# Editing a minibinder against an alphaproteobacterial cation antiporter

The starting design was a 94-residue helical minibinder that lay across strands, loops and helices of a cation antiporter from Alphaproteobacteria. Every structure and binding outcome here came from computation, and nothing was measured.

Target, possibly one domain of the protein: MKLVLRIYYSINLFVYFLYELLVSSVQVAWDVLTPEMKARPILVVVPLDAKTDLELMLTANIISLTPGTLSIDLSADRTELLVHSMFGAKDPEGEIAAMKHGIERRVLRATRGVHLA

Starting binder: SPEEYFELIKEYREKVKEKGVLKDEEAFEFLGKLIEILGGGLSPFEMIEKAVENALKIIKKYYPNDPVQGSILFMNAAQLIPHALLYDKYKRNQ

Co-folded model of the target and the binder:
Amino acid sequence: MKLVLRIYYSINLFVYFLYELLVSSVQVAWDVLTPEMKARPILVVVPLDAKTDLELMLTANIISLTPGTLSIDLSADRTELLVHSMFGAKDPEGEIAAMKHGIERRVLRATRGVHLA
Amino acid sequence: SPEEYFELIKEYREKVKEKGVLKDEEAFEFLGKLIEILGGGLSPFEMIEKAVENALKIIKKYYPNDPVQGSILFMNAAQLIPHALLYDKYKRNQ
Repeated sequence: MKLVLRIYYSINLFVYFLYELLVSSVQVAWDVLTPEMKARPILVVVPLDAKTDLELMLTANIISLTPGTLSIDLSADRTELLVHSMFGAKDPEGEIAAMKHGIERRVLRATRGVHLA
Repeated sequence: SPEEYFELIKEYREKVKEKGVLKDEEAFEFLGKLIEILGGGLSPFEMIEKAVENALKIIKKYYPNDPVQGSILFMNAAQLIPHALLYDKYKRNQ
């Protein structure tokens, strides 16, 4: 059961990542290619539930692989991730929620093989 | 230099803790300083080369036994160009 869940959640994470990569790449490319400045960036701290090296590496680096979003630094106690997002100023809390519920939660589901509410 | 990088992170982490979030100009200022510390060169290839070189120096000095932080910093270097392009656009519009 647990192996089947890990496979399912890993596929789910990969599909979600591909979707985010595509959407974000288009957004960044459009901003770069047009004269108007559409980017309204934030620098924000994201609290993490990830604990293991694998969980932390996947969470932080998938965030960075999303164009326009960059994981800057993990706190010394490994509970907080400093993140720069180019398009987050309109809704900073929503950006944090997307990183936690979109990326981190999927990473934890995939690595732990359990459903997390 | 590695010391400049560490001081930048410390400064802005405290600013974010104080204000909750840095937006717009302050977020661009951070990005500009980060690009200045990591980046360099006249071409995208030279910028990546310099960014990776500087990232490895910082990793060796501050994170030699921390693969999580090392991967994060390496990814910053590898992803620098898209952010530099948007930052350059921001500066042209000033």

Binder helices 1 and 2, with the loop between them, covered the target strands around L43, D73 and H84. Binder helix 4 ran from the target helix carrying M57 and N61, past L70, to D31 and M37. Each mutant was made from the template, meaning the best design so far, and all edits refer to binder residues.

## Helix 4 and its neighbours

When the binder underwent D66W and N76H, its complex was predicted to form far less readily. Binder N76 had hydrogen-bonded to the backbone of target S71 and I72. Histidine kept only the S71 bond and rested against target L70 and I72, while W66 lost the aspartate's marginal contact with target R78. Either larger side chain could have been responsible.

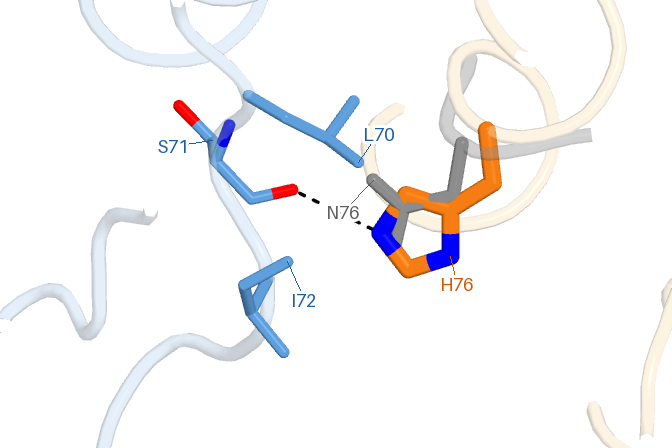
N76H beside target L70, S71 and I72, with the old side chain gray, the new one orange and target residues blue. Throughout, dashed lines are the polar contacts of just the one model drawn; the text follows the consensus of the predictions, so the two can differ.

F28I and N76L on the binder left predicted binding about flat against the template. I28 still touched target P41 and M86 but no longer reached M37. L76 exchanged the bonds to the target backbone for nonpolar contact with target L70, which suggests that those bonds were replaceable.

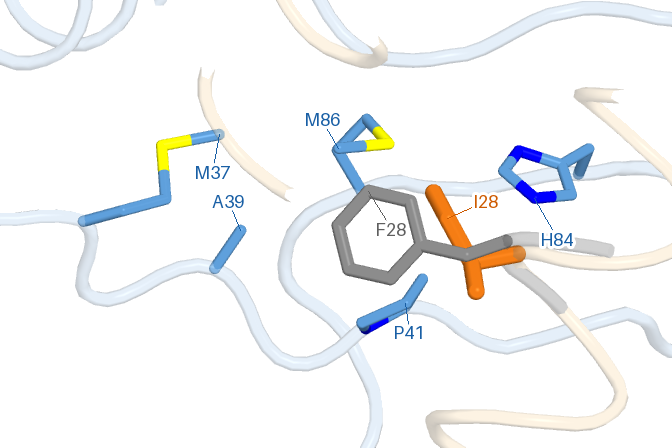
F28I near target M37, P41 and M86.

For M75W with L86Y, predicted binding deteriorated relative to the template. W75 kept target N61 and L65 but lost S64. Y86 added contacts with target A39 and F87 and a hydrogen bond to D31, while binder K89 lost its salt bridge to that same aspartate. The larger rings may have made their contacts at their neighbours' expense.

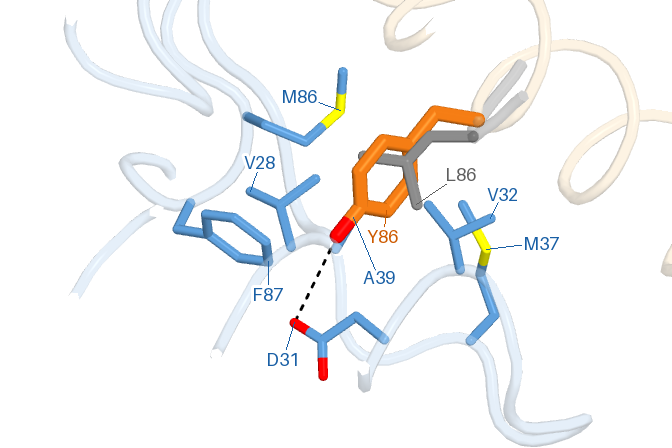
L86Y among target V28, D31, V32, A39 and F87.

What happened to modelled binding with M75Y and L86Y was that it went down. Y75 also lost target S64, and Y86 again reached target A39 and F87. In both aromatic mutants, binder L31 came off target M86 and binder H83 came off target G68. That hints at crowding, although the shared L86Y was never tested alone.

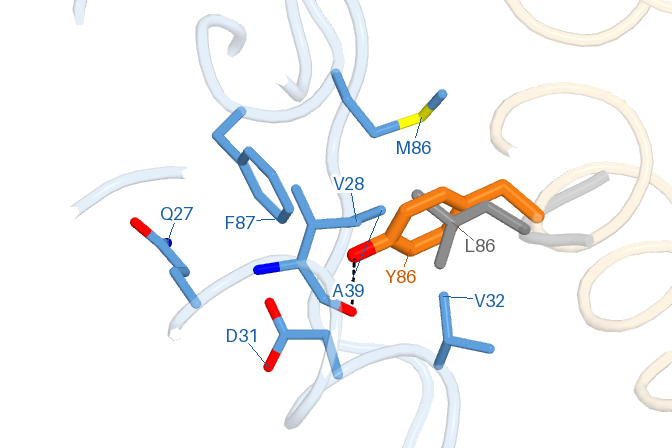
L86Y with target Q27, V28, D31, M86 and F87.

With Y63F and H83Y, the complex was expected to form about as readily as the template's. Removing the hydroxyl at binder position 63 removed a hydrogen bond to target D73. Y83 kept the histidine's contacts and bonded to the backbone of target G68 and T69. The changes may have cancelled, or both may have mattered little.

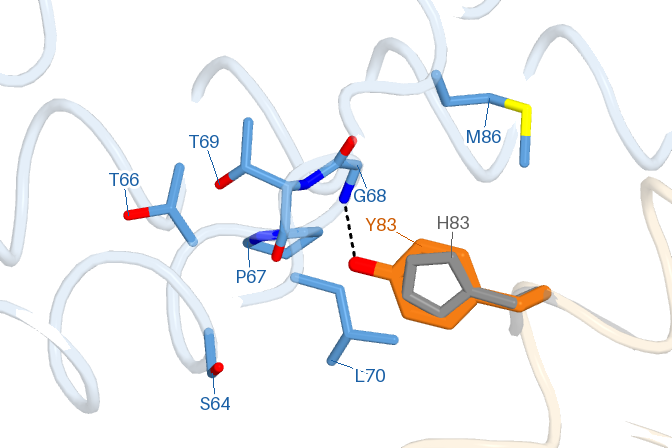
H83Y beside target G68, T69, L70 and M86.

L22M and I72V on the binder gave essentially flat computed binding. Residue 22 paired with target L43 backbone to backbone, and methionine preserved both that bond and the packing. The shorter V72 lost target A60 but stayed against S71, so the A60 contact appeared dispensable.

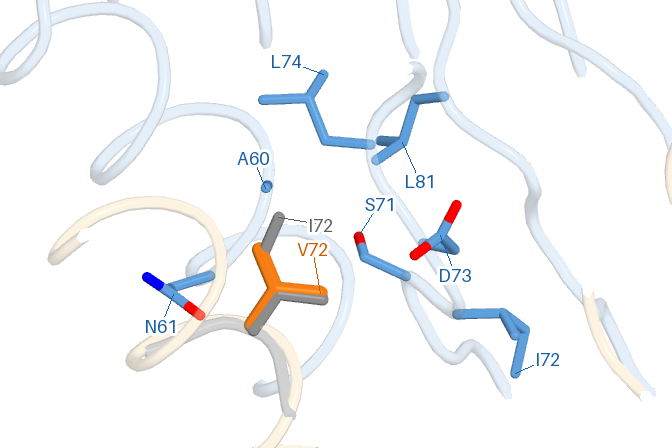
Binder I72V near target A60, N61 and S71.

For F28K with Q79R, predicted binding fell below the template's. Binder F28 had lain against target M37, P41 and M86, and lysine retained only P41. R79 gained hydrogen bonds to the backbone of target S64 and L65. Since isoleucine had been tolerated at 28, putting a charge on that nonpolar patch was a plausible cost, though the arginine could also have contributed.

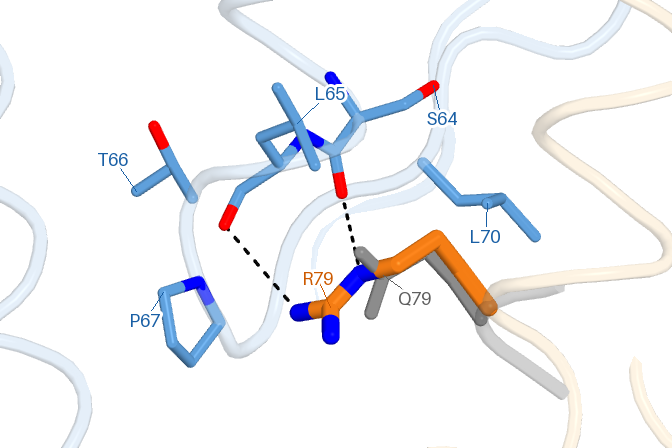
Q79R beside target S64, L65 and L70.

## The target's acidic patches and the strand around L43

With V16I and K89N, modelled binding went down. I16 touched target L43, V44 and V45 just as valine had. Binder K89 had formed a salt bridge with target D31 and hydrogen bonds to the backbone of D31, T34 and E36, whereas the short, neutral asparagine only grazed the site. Losing that network seems the likelier cause.

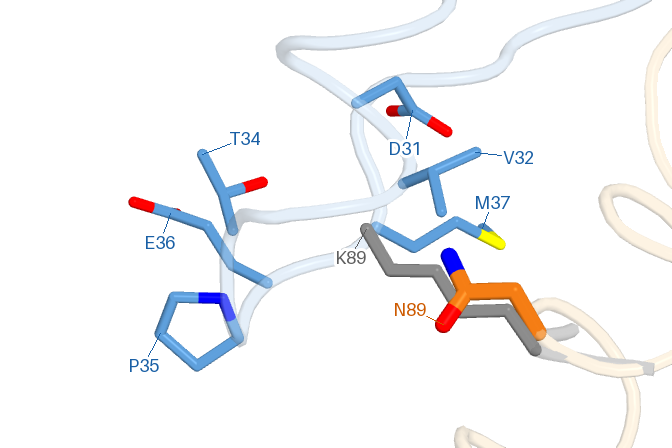
K89N near target D31, T34, E36 and M37.

When the binder took D66G and Q69I, the complex was predicted to form less readily. Binder Q69 had hydrogen-bonded to target D73 and the L74 backbone; isoleucine, with no polar group, kept only the packing on L74. G66 made no lasting contact. The lost bonds or a more flexible loop could explain the drop.

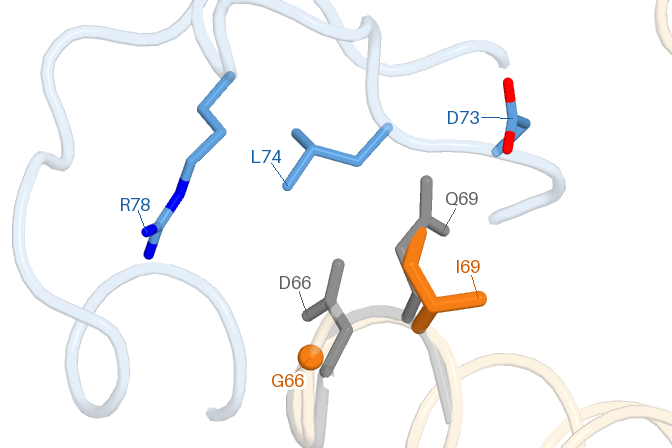
Q69I and D66G with target D73, L74 and R78.

L22I and Y63R on the binder sent computed binding down against the template. I22 kept the backbone bond and packing with target L43, and R63 turned a hydrogen bond to target D73 into a salt bridge. Binder N76 lost its bond to target S71, but the contacts offered no clear explanation.

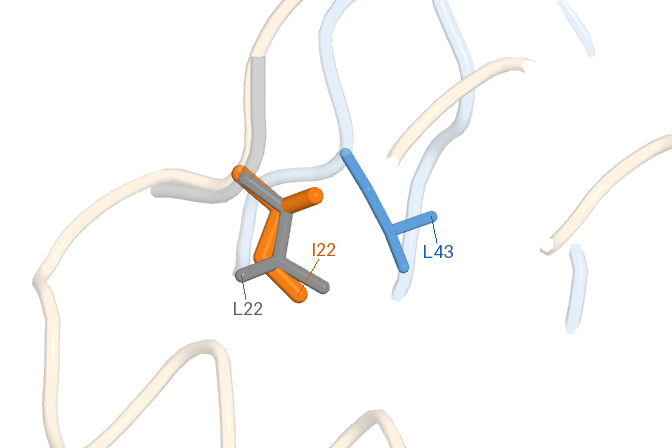
L22I against target L43.

For K23V with L85Y, predicted binding persisted almost unchanged. Binder K23 had leaned on target P92, and valine settled against target I42 and A89 instead. Binder L85 had only brushed target V32, and tyrosine found no stable partner, so neither original side chain looked essential.

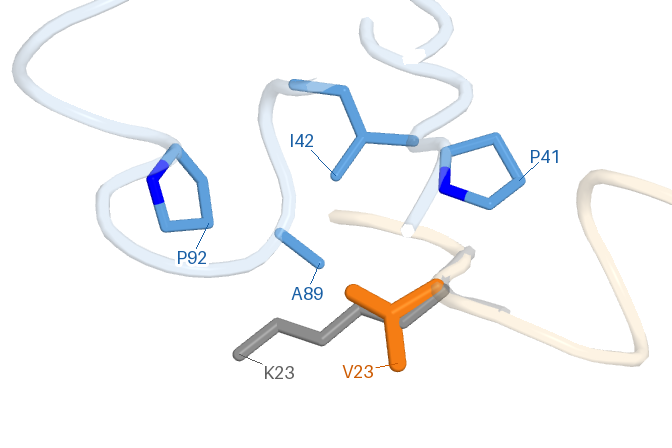
K23V near target I42, A89 and P92.

What R13S and K89R did to modelled binding was lower it. Binder R13 had formed salt bridges with target D73 and E80 and bonded to the D73 backbone, all of which serine gave up. R89 preserved the lysine's salt bridge and backbone bonds around target D31, which points to position 13 as the more probable loss.

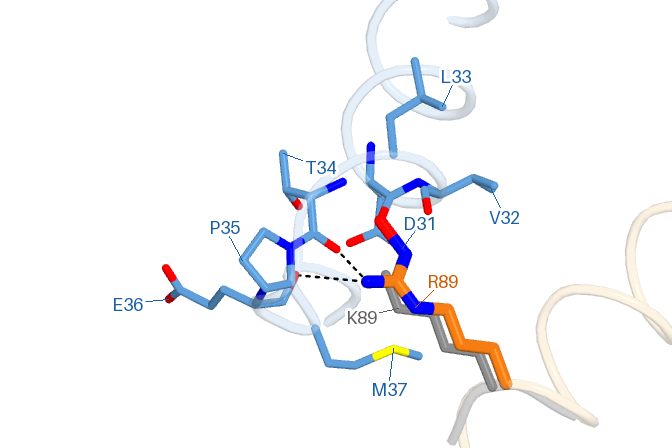
K89R beside target D31, V32, T34 and E36.

Given L86M and K89V, the binder was expected to form its complex less readily. The new methionine left target V28, D31 and V32 and lay against target M37, M86 and F87. V89 touched only target M37 and could supply none of the lysine's polar bonds. Both edits thus removed contact with target D31, a likely reason for the decline.

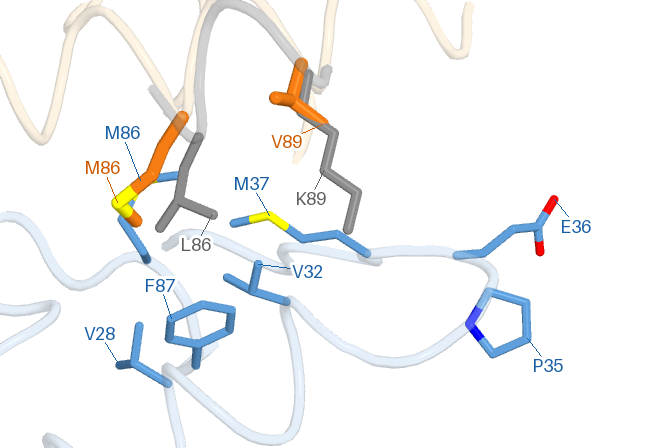
K89V and L86M with target V28, V32, M37 and F87.

## Helices 2 and 4 around target H84 and L70

A27G and L85V on the binder kept computed binding roughly level. Glycine lost the alanine's packing on target P41 and I42 but retained the hydrogen bond from its own backbone to target H84, which needs no side chain. V85 met target V32 and binder F30 reached target H84, perhaps making up the difference.

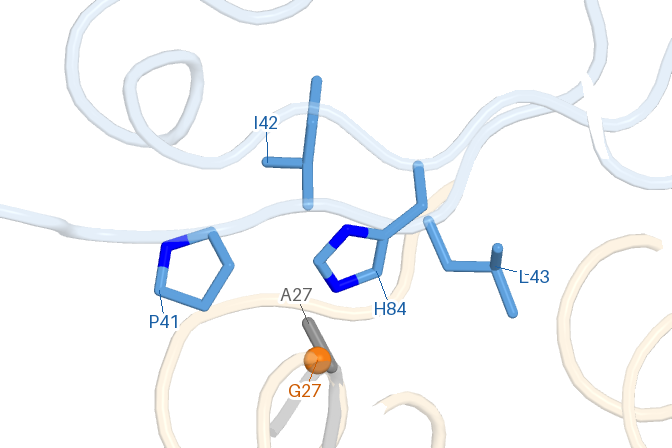
A27G near target P41, I42 and H84.

For F30W with H83D, predicted binding improved, and this mutant became the template. W30 kept target L43 and I72, and its larger ring also reached H84. D83 held only target L70, giving up G68 and M86, while binder Q79 and P82 gained contact with target L65 and P67, respectively. Broader aromatic packing or a closer fit of helix 4 may have helped, but neither edit was isolated.

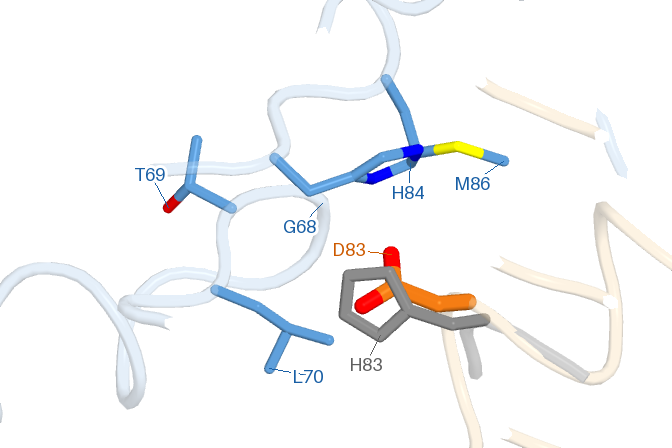
H83D beside target G68, L70 and M86.

What happened on adding Q79N and N93L was that modelled binding went up, and both were carried forward alongside F30W and H83D. N79 held target S64 and L65 with a shorter side chain, and binder D83 picked up target G68. L93 packed against target M37, which the asparagine had scarcely reached. Leucine suits a methionine surface, though the gain belonged to the pair.

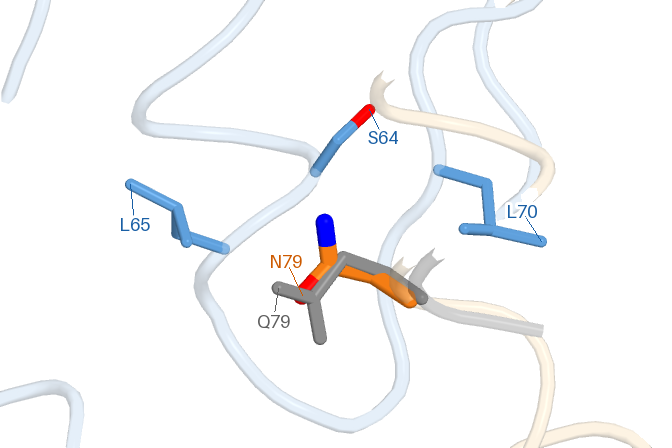
Q79N with target S64, L65 and L70.

## The binder's loops and the target strands

When this template underwent D24L and D83Y, the complex was predicted to form less readily. L24 kept the backbone bond to target P41 but could not keep the salt bridge with R40. Y83 again bonded to the backbone of target G68 and T69. The lost charge pair may have mattered, as may the return of a ring at 83.

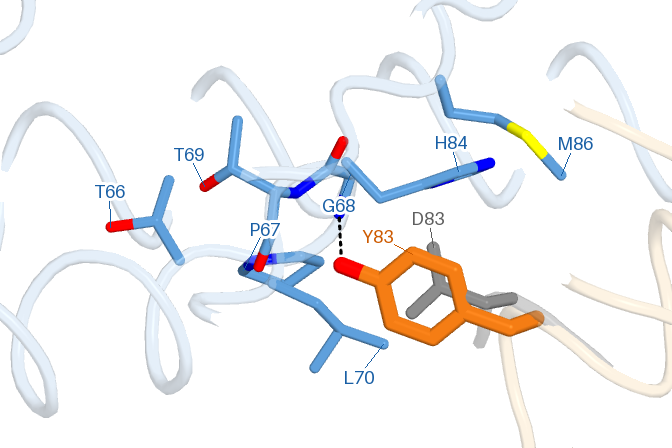
D83Y beside target G68, T69 and L70.

L22K and Y63W on the binder brought computed binding down. K22 retained the backbone bond with target L43 but lost the packing that leucine had supplied. Binder Y63 had only skimmed target D73 in this template, and tryptophan made no consistent contact. The lost packing may have hurt, but it cannot account for the earlier drop with L22I and Y63R, where it was kept.

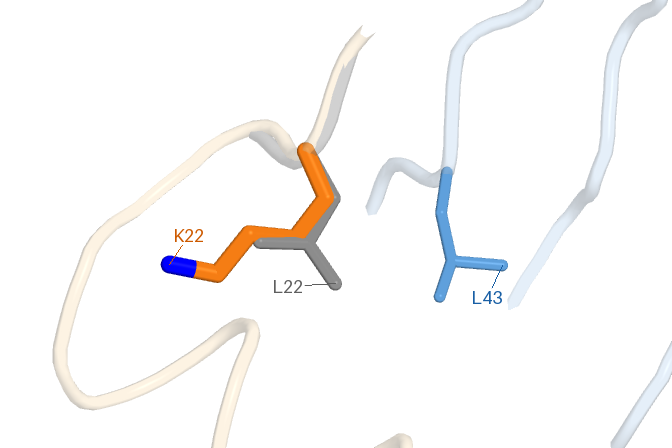
L22K against target L43.

For Y12M with I72N, predicted binding stayed about the same, so the template was retained. M12 added target I72 and L82 to its contact with L43. Binder N72 traded some nonpolar packing for hydrogen bonds to target N61, S64 and S71. Meanwhile binder W30 lost target I72 and H84, possibly offsetting those gains.

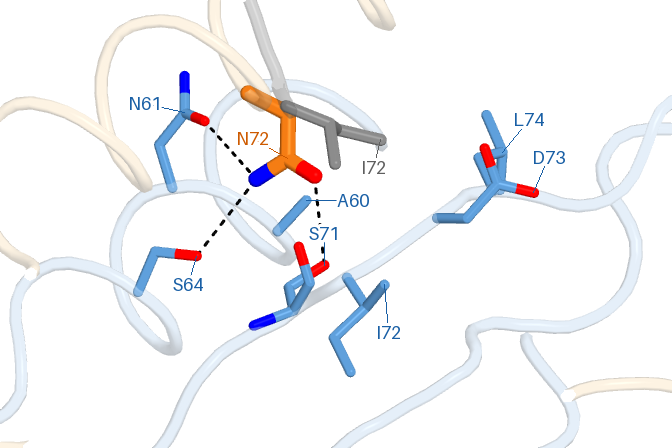
Binder I72N among target N61, S64 and S71.

## The whole interface

The best design carried F30W, H83D, Q79N and N93L. It was predicted to bind far better than the start, and its interface was modelled with confidence.

Final binder: SPEEYFELIKEYREKVKEKGVLKDEEAFEWLGKLIEILGGGLSPFEMIEKAVENALKIIKKYYPNDPVQGSILFMNAANLIPDALLYDKYKRLQ

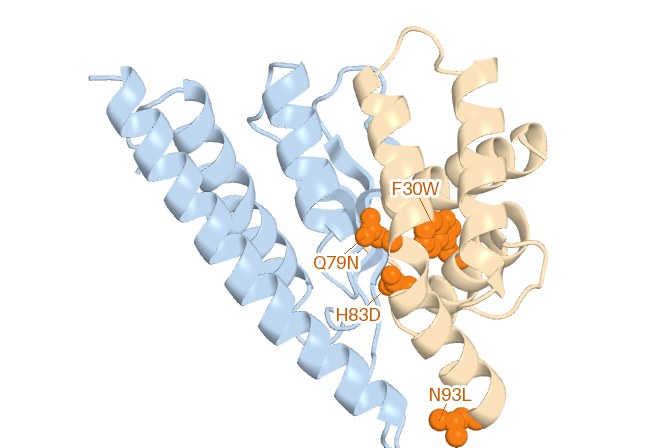
The final complex, with the target pale blue, the binder pale orange and side chains that differ from the start as orange spheres.

Because edits came in pairs, preferences at single positions remain inferences. The predictions favored long, positive side chains at binder positions 13 and 89, facing target D73 and D31. They also favored keeping an acid at 24 opposite target R40, D66 near target R78, and a hydrogen-bonding glutamine at 69 beside the target L74 backbone.

Between those polar anchors, the preferred binder was largely nonpolar: leucine or methionine at 22, phenylalanine or isoleucine at 28, tryptophan at 30, methionine at 75, and leucine at 86 and 93. Compact N79 and D83 suited the target stretch from S64 to L70, while binder positions 12, 23, 27, 72 and 85 tolerated the replacements tried.

The predictions argued against shortening binder residues 13 or 89, placing lysine at 22 or 28, putting aromatic rings at 75 and 86 together, and especially combining W66 with H76. Extra hydrogen bonds did not reliably raise predicted binding; the favored designs kept the charged anchors and extended the packing around them.